# Fitting a nanobody to the toxin RelE

How does a binder cover a surface where oily and aromatic side chains lie among polar and positively charged ones? It has to bury the first kind without stranding the second away from water or a partner. That is the problem posed by this largely helical site on the addiction module toxin RelE from Candidatus Roizmanbacteria.

The target sequence, possibly a single domain of the protein: MYSIYLYKSRTDRPIIEKFIDSMDKDMQVRVRNAMRLLQTYGLVLLHNDFVRKIHQHPDIYELRLKGSIHIRLLFFLYNHSSFVIVHGYIKKSQKLPRRDIDIALKRVREFE

The starting binder, a 117-residue nanobody: EVQLVESGGGLVQTGGSLRLSCTASGSTISDLFLGWYRQVPGTQYELVAGIIRDDTTNYEDSVKGRFTISRDNAKNTLYLQMNSLKPEDTGMYYCAGFNIKNLDGSWGQGTQVTVSS

The predicted pose of the binder on its target:
Amino acid sequence: MYSIYLYKSRTDRPIIEKFIDSMDKDMQVRVRNAMRLLQTYGLVLLHNDFVRKIHQHPDIYELRLKGSIHIRLLFFLYNHSSFVIVHGYIKKSQKLPRRDIDIALKRVREFE
Amino acid sequence: EVQLVESGGGLVQTGGSLRLSCTASGSTISDLFLGWYRQVPGTQYELVAGIIRDDTTNYEDSVKGRFTISRDNAKNTLYLQMNSLKPEDTGMYYCAGFNIKNLDGSWGQGTQVTVSS
Repeated sequence: MYSIYLYKSRTDRPIIEKFIDSMDKDMQVRVRNAMRLLQTYGLVLLHNDFVRKIHQHPDIYELRLKGSIHIRLLFFLYNHSSFVIVHGYIKKSQKLPRRDIDIALKRVREFE
Repeated sequence: EVQLVESGGGLVQTGGSLRLSCTASGSTISDLFLGWYRQVPGTQYELVAGIIRDDTTNYEDSVKGRFTISRDNAKNTLYLQMNSLKPEDTGMYYCAGFNIKNLDGSWGQGTQVTVSS
């Protein structure tokens, strides 16, 4: 079983919590369920559509949540036992999420 | 709407066995992440055992080797075989299913397991 952490800025601001809190209640429940599954099964979930690897070196993964809006949560594995959610965004188009990947990369590198 | 109905709980002596069943309606169980959870008094639910579409399983450390999760897709039913029961296994056991696509969760009403000394 894994620990789940939500990224906070250098000033301890709860960026990810605020993103989740901005969602409607149904989506908040789905995010909580997704985190429970990630905590339980870890990267075995890559065999399902709901988790994907989106970057290598460093490895970054994406939780994919579908509903009234399409939510993406970017995360990485820290210290073999902890997942850190570093970025969240609403997918509005089929465009490559280069900005969102760059944000996640900067945050992941803070843990190096 | 997915409904989950547990059965098979009861009172048993230490060292005994029980088999819990969870029958689903409103969805096929192959479309769900499935698990058995138990409520520790005064706390949140904890995972006992889980099974996903490809039959990958996960067990809480304290039940490994004693409990076995399985499913029968034809009967749309999830099982938990509980052997070598201990008083610490006493609790309310819930079946839970999470839709693979949208992660909506459904929980059964729970079935009581009581293990006497």

All structures and binding outcomes here come from a computer model, and none is measured. Each round changes the baseline, meaning the best design so far. Numbering runs sequentially along each chain, with no antibody scheme, and CDR1, CDR2 and CDR3 are the nanobody's binding loops.

## Round 1: I51V+F98H+L103Y

The binder's I51, in CDR2, makes a backbone hydrogen bond to target Y41. In CDR3, F98 rests on target N33 and L37, while L103 bonds to target N33 through its backbone and lies against A34, F50 and L65. Does the binder attach better after I51V+F98H+L103Y?

Prediction: No, it attaches far less well.

The model cannot place this variant reliably, so there are no contacts to interpret. Polar histidine may suit target L37 poorly, or tyrosine may crowd its niche, but no single change can be blamed.

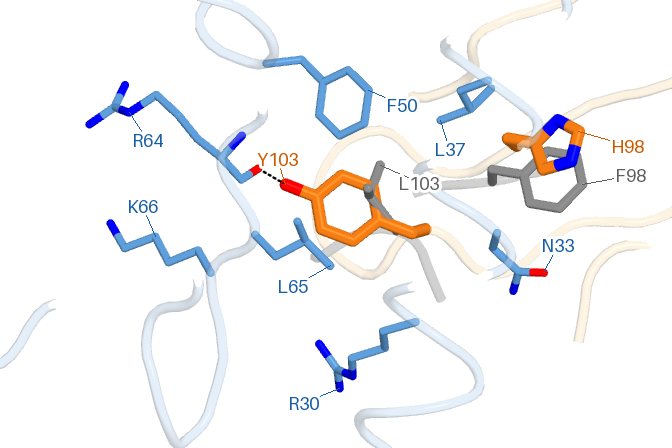
L103Y and F98H near target N33, L37, F50 and L65, with old side chains gray, new ones orange and target residues blue. In every panel, a dashed line is a polar contact in that particular model; some don't hold up in repeat predictions, and the text doesn't count them.

## Round 2: R53N

R53, in the binder's CDR2, has no lasting contact with the target. If we swap in R53N, does the binder hold on any differently?

Prediction: Yes, it holds on better, and R53N joins the baseline.

The asparagine only brushes target N48. Binder F98 picks up target R36, while binder F33 leaves target L45. Removing a positive charge near a site rich in basic residues may help, though the contacts offer no clear cause.

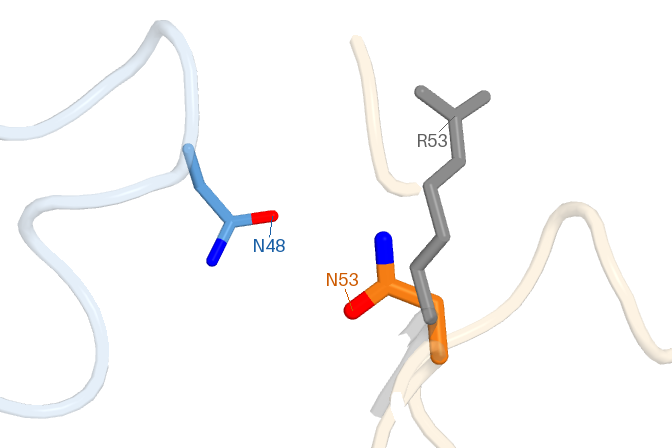
R53N beside target N48.

## Round 3: I100W

The binder's I100, in CDR3, just grazes target F50. Does I100W leave the target bound more firmly than the baseline does?

Prediction: No, far less firmly.

Tryptophan settles against target N48. Binder F33, Y37 and L103 gain contacts, but binder N58 comes away from target Y41. Such scattered shifts suggest that the large ring disturbs the overall fit, and that extra contacts need not be useful ones.

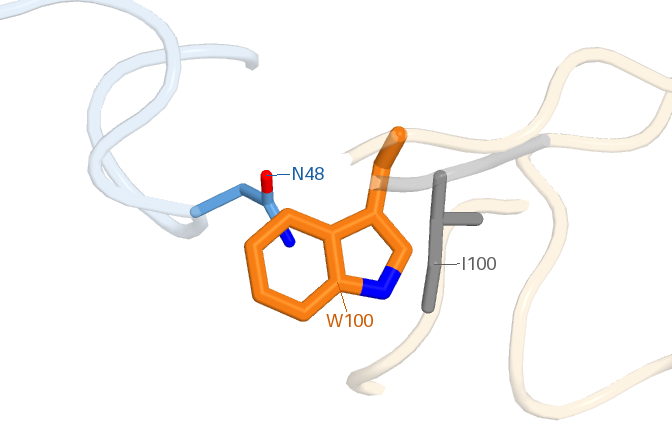
I100W beside target N48.

## Round 4: F33V+K101D+L103A

The binder's F33, in CDR1, lies on target L37, N48 and F50. In CDR3, K101 has no steady partner, and L103 meets target A34 and F50, its backbone bonded to N33. Would you expect F33V+K101D+L103A to help the binder engage?

Prediction: Yes, it should help, and all three changes are carried forward.

Binder V33 now sits on target Y41, and A103 keeps the leucine's contacts. Binder D101 nestles against target K66, forming a salt bridge and a backbone-to-backbone hydrogen bond. Binder L47 reaches target Y41 and I52 reaches H47, although packing on target R36 and the bond from binder I51 are lost. Better charge pairing and reduced bulk are both plausible reasons, and this round cannot separate them.

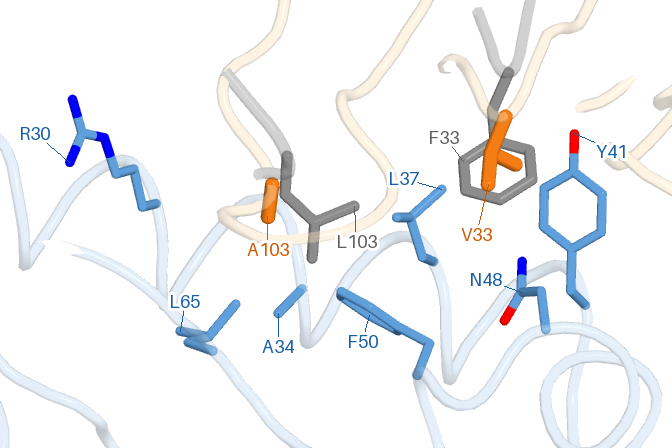
L103A and F33V among target A34, L37, Y41, N48 and F50.

## Round 5: I52L+G105A

The binder's I52, in CDR2, leans on target Y41 and H47, and G105, in CDR3, skims target N33. Gain, loss or no change from I52L+G105A?

Prediction: A gain, so both enter the baseline.

Binder L52 covers target Y41 and V44, while A105 stays marginal. Binder V33, F98 and D104 add packing on target F50, R36 and R30, respectively. The gain comes despite losing the D101 salt bridge and a hydrogen bond from binder D54 to target H47. Leucine's shape may suit this hydrophobic patch, or alanine may stiffen the loop.

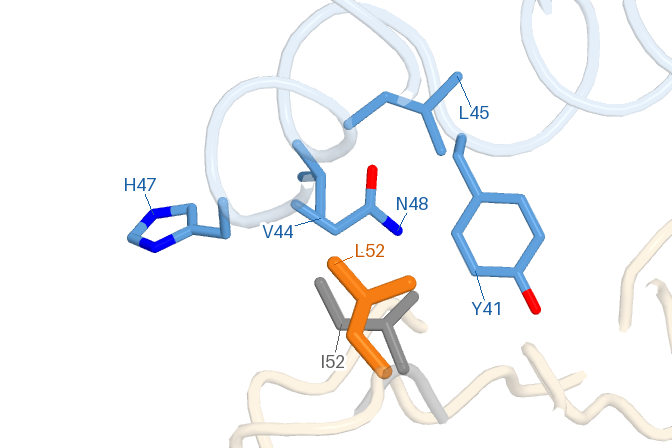
I52L near target Y41, V44 and H47.

## Round 6: L34I+F98I

The binder's L34, in CDR1, hydrogen-bonds through its backbone to target Y41, and F98 spans target N33, R36 and L37. Is binding impaired by L34I+F98I?

Prediction: Yes, it is impaired.

Binder I34 keeps only a faint touch on target Y41, and I98 retains just target L37. Binder framework residue W107 also leaves target R36, and gains elsewhere, including the D101 salt bridge, do not compensate. A flat ring probably covers this helix better than a branched side chain, though F98I is not tested alone.

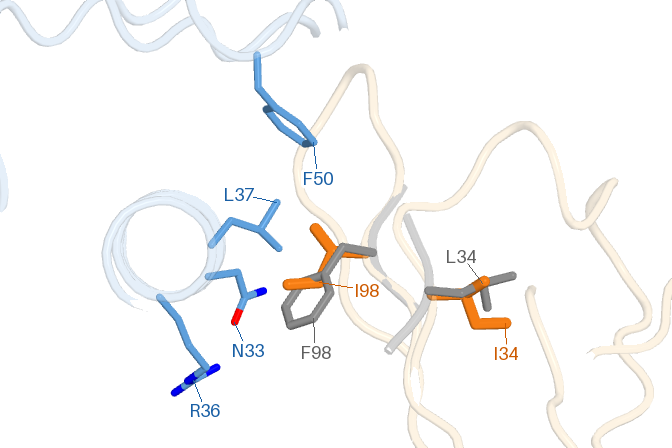
F98I and L34I, with target N33, R36, L37 and F50.

## Round 7: N58G

The binder's N58, in CDR2, hydrogen-bonds to the backbone of target T40 and rests against Y41. Does the binder attach better after N58G?

Prediction: No, it attaches much less well.

Glycine keeps neither contact, and binder V33 slips off target F50. A new hydrogen bond from binder T56 to target H47 and the return of the D101 salt bridge are not enough. Removing the side chain probably uncovers target Y41 and may loosen the binder's backbone.

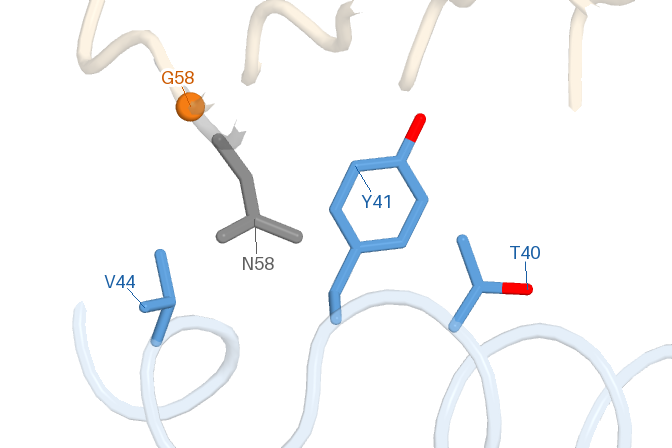
N58G beside target T40, Y41 and V44.

## Round 8: L34A

The binder's L34 reaches target Y41 through a backbone hydrogen bond. With L34A swapped in, does the binder hold on any differently?

Prediction: Not really; the hold is about the same, and the baseline keeps its leucine.

The alanine hardly meets target Y41, while binder L52 adds target L45. The backbone bond seems dispensable, which points toward F98I in round 6 without clearing L34I.

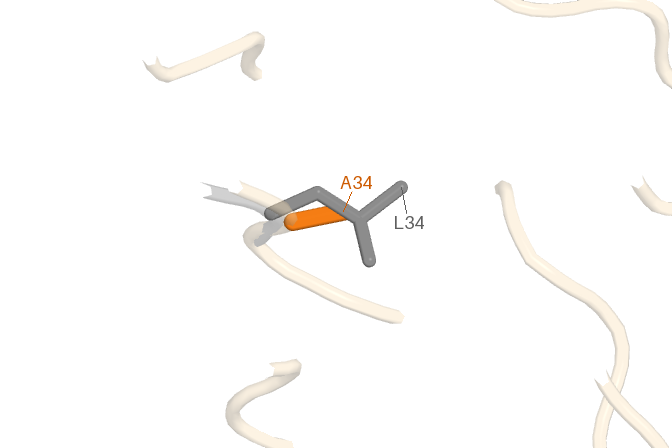
L34A, with no target residue close enough to draw.

## Round 9: G50F+N99M+D104K

The binder's G50, in CDR2, grazes target Y41. In CDR3, N99 grazes target F50, and D104 forms a salt bridge with target R30. Does G50F+N99M+D104K leave the target more firmly bound?

Prediction: No, much less firmly.

No trustworthy bound arrangement emerges. Lysine would face target R30 with a like charge, and phenylalanine may not fit where glycine sat. Either could be responsible, and N99M cannot be excluded.

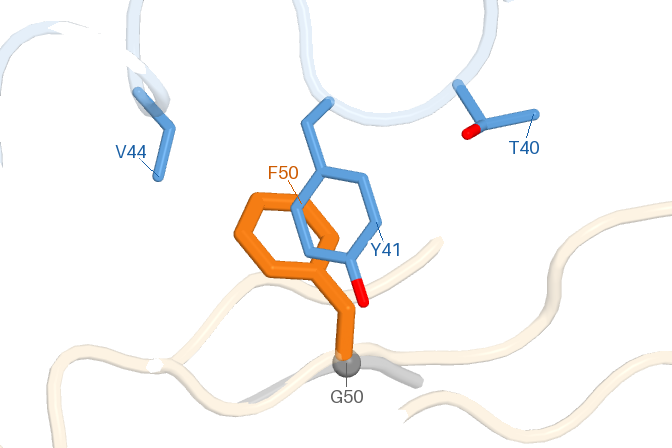
G50F laid onto the earlier design's pose, near target T40, Y41 and V44.

## Round 10: N58T

The binder's N58 bonds to the backbone of target T40 and lies against Y41. Would you expect N58T to help engagement?

Prediction: Yes, it should help, and the baseline takes on N58T.

Threonine stays against target Y41 but gives up the hydrogen bond. Read alongside N58G, this suggests that covering the tyrosine matters more than bonding to target T40. Threonine offers a methyl group for that job, and its branched shape suits an extended backbone.

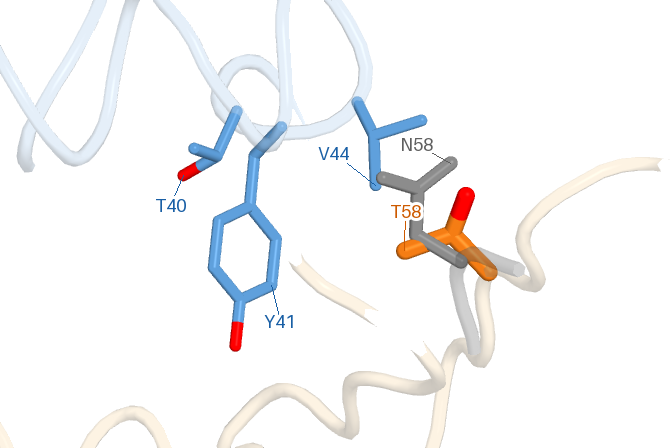
N58T beside target T40, Y41 and V44.

## Round 11: I100W

The binder's I100 still only skims target F50, though its surroundings have changed since round 3. Gain, loss or no change from I100W here?

Prediction: A large loss.

Tryptophan again meets target N48. Binder V33 gains target L37, but in the framework Y37 loses its hydrogen bond and packing with target T40, and L47 leaves target Y41. The bulky ring may tilt the binder away from these contacts.

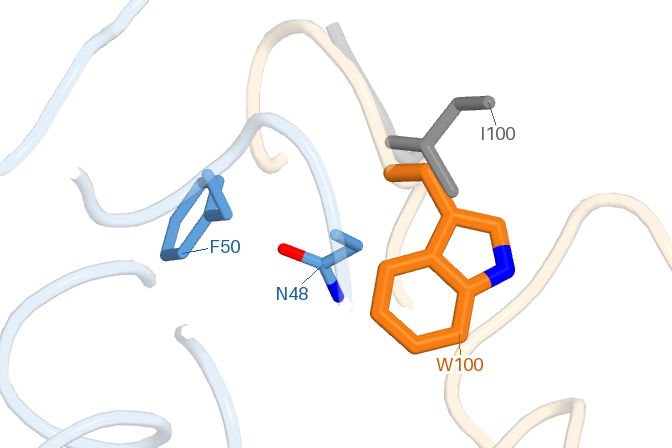
I100W near target N48 and F50.

## Round 12: I100W+N102T

In the binder's CDR3, I100 brushes target F50, and N102 sits lightly by target R30, L65 and K66. Is binding impaired by I100W+N102T?

Prediction: Yes, severely.

Binder W100 lies on both target N48 and F50, while T102 remains peripheral. The hydrogen bond from binder Y37 to target T40 disappears. Tryptophan alone causes a large predicted loss, and threonine does not rescue it.

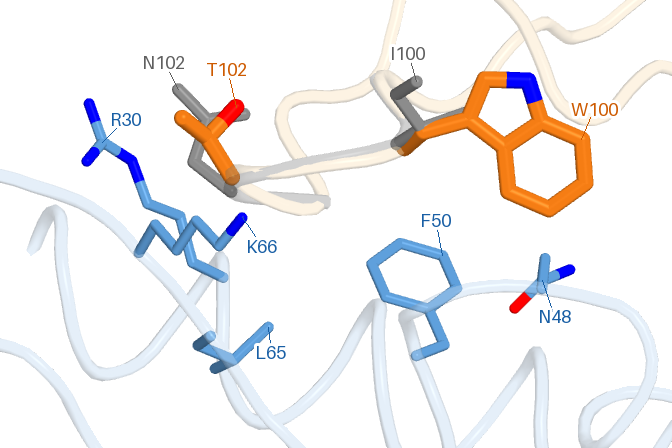
N102T and I100W among target R30, N48, F50, L65 and K66.

## Round 13: N99R

The binder's N99 has only a glancing contact with target F50. Does the binder attach better after N99R?

Prediction: No, about as before, so the baseline stands.

Arginine finds no steady partner. Binder Q44 picks up target M1, and binder D104 loses its packing on target R30. The new charge probably points into water, where it costs little.

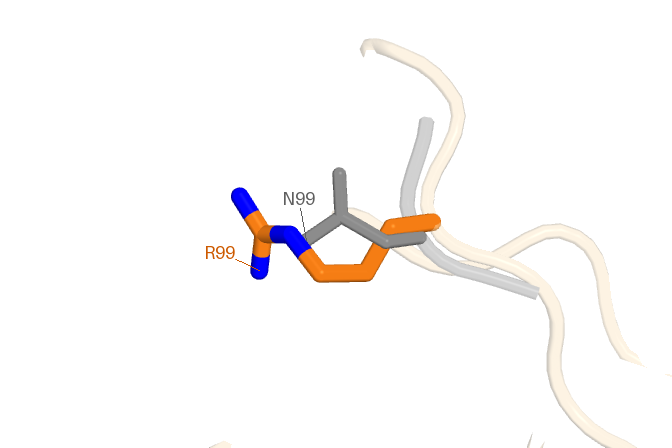
N99R, with no target residue near enough to show.

## Round 14: D54S+I100W+N102T

The binder's D54, in CDR2, grazes target H47. Its I100 lightly meets target F50, and its N102 skims target R30, L65 and K66. If we swap in D54S+I100W+N102T, does the hold change?

Prediction: Yes, the binder holds on far more weakly.

Binder S54 and T102 make only slight contact, and W100 presses on target N48 and F50. Binder T56 and A103 gain packing, but Y37 leaves target T40 and W107 leaves target R36. The tryptophan could account for this, although the other changes may contribute.

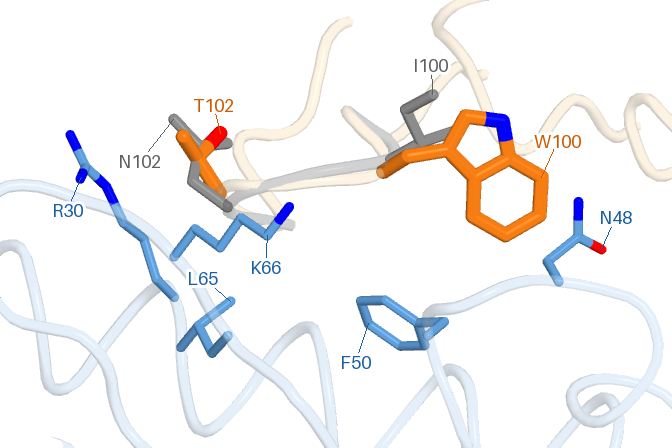
N102T and I100W with target R30, N48, F50, L65 and K66.

## Round 15: D31N

The binder's D31, in CDR1, has no regular contact with the target. Does D31N leave the target bound more firmly?

Prediction: No, about as firmly, and the change is not kept.

Asparagine is just as detached, so the charge here appears to matter little.

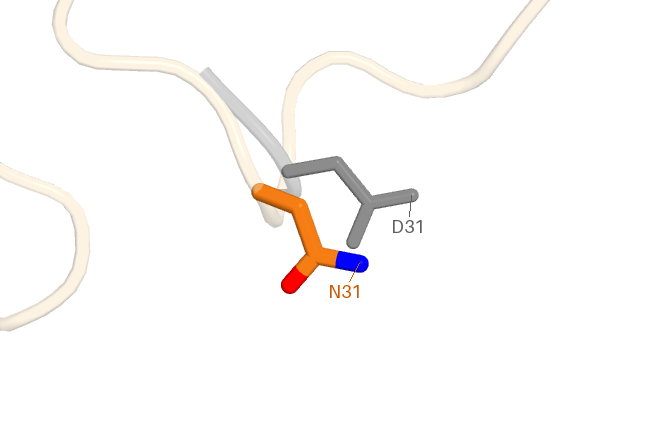
D31N, with no target residue within drawing range.

## Round 16: D54S+N102T

The binder's D54 brushes target H47, and N102 sits at the edge of target R30, L65 and K66. Would you expect D54S+N102T to help engagement?

Prediction: No, it should hinder it greatly.

Binder S54 hydrogen-bonds to the backbone of target H47, and T102 settles on target R30. However, binder Y37 loses target T40, and F98 loses target R36. These modest changes may pull the binder out of register even without W100. Neither is tested alone, so their shares are unknown.

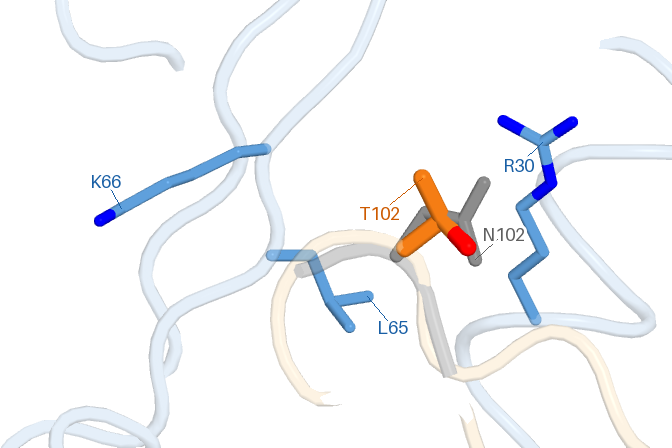
N102T beside target R30, L65 and K66.

## Round 17: V33W+G50V+A103V

The binder's V33 lies on target Y41 and F50, and its G50 grazes target Y41. Its A103 fits against target A34 and F50, with a backbone bond to N33. Gain, loss or no change from V33W+G50V+A103V?

Prediction: A large loss.

The model finds no dependable placement. Every change adds bulk near the target, so crowding is a reasonable guess. Earlier designs do accommodate F33 and L103, however, so size alone may not be the explanation.

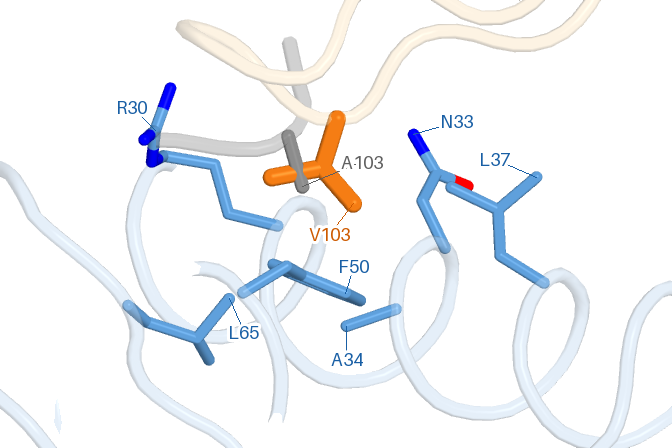
A103V among target N33, A34, L37, F50 and L65.

## The resulting design

The best design is the baseline from round 10, carrying F33V+I52L+R53N+N58T+K101D+L103A+G105A. It is predicted to bind far better than the starting nanobody, and its interface is modelled with confidence.

Its sequence: EVQLVESGGGLVQTGGSLRLSCTASGSTISDLVLGWYRQVPGTQYELVAGILNDDTTTYEDSVKGRFTISRDNAKNTLYLQMNSLKPEDTGMYYCAGFNIDNADASWGQGTQVTVSS

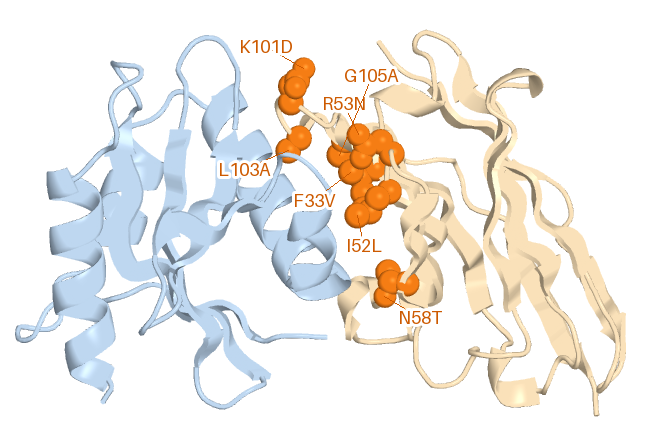
The whole final complex, with the target pale blue, the binder pale orange and side chains that differ from the start as orange spheres.

## What does this target want from a binder?

The predictions favor compact, largely hydrophobic side chains around target Y41, supplied by binder V33, L47, L52 and T58. The clearest evidence is at position 58, where threonine beats asparagine and glycine does much worse. Next door, binder Y37 bonds to target T40, a contact lost in several weakened variants.

Along the target helix, the favored design lays the aromatic F98 across target N33, R36 and L37, with binder W107 also on R36. The small A103 fits by target A34 and F50 while its backbone bonds to N33. Acidic side chains face the target's basic ones: binder D104 forms a salt bridge with R30, and D101 holds K66 through packing and a backbone bond. Support for these choices comes from contacts and combined changes, so their individual worth is uncertain.

The predictions argue most directly against tryptophan at binder position 100 and glycine at 58. They also disfavor the combinations that enlarge binder G50, reverse the charge of D104, replace F98 or introduce N102T. Binder positions 31, 34 and 99 tolerate the single changes tried. Overall, the predictions favor a close fit around target Y41 and the helix over added bulk or extra hydrogen bonds.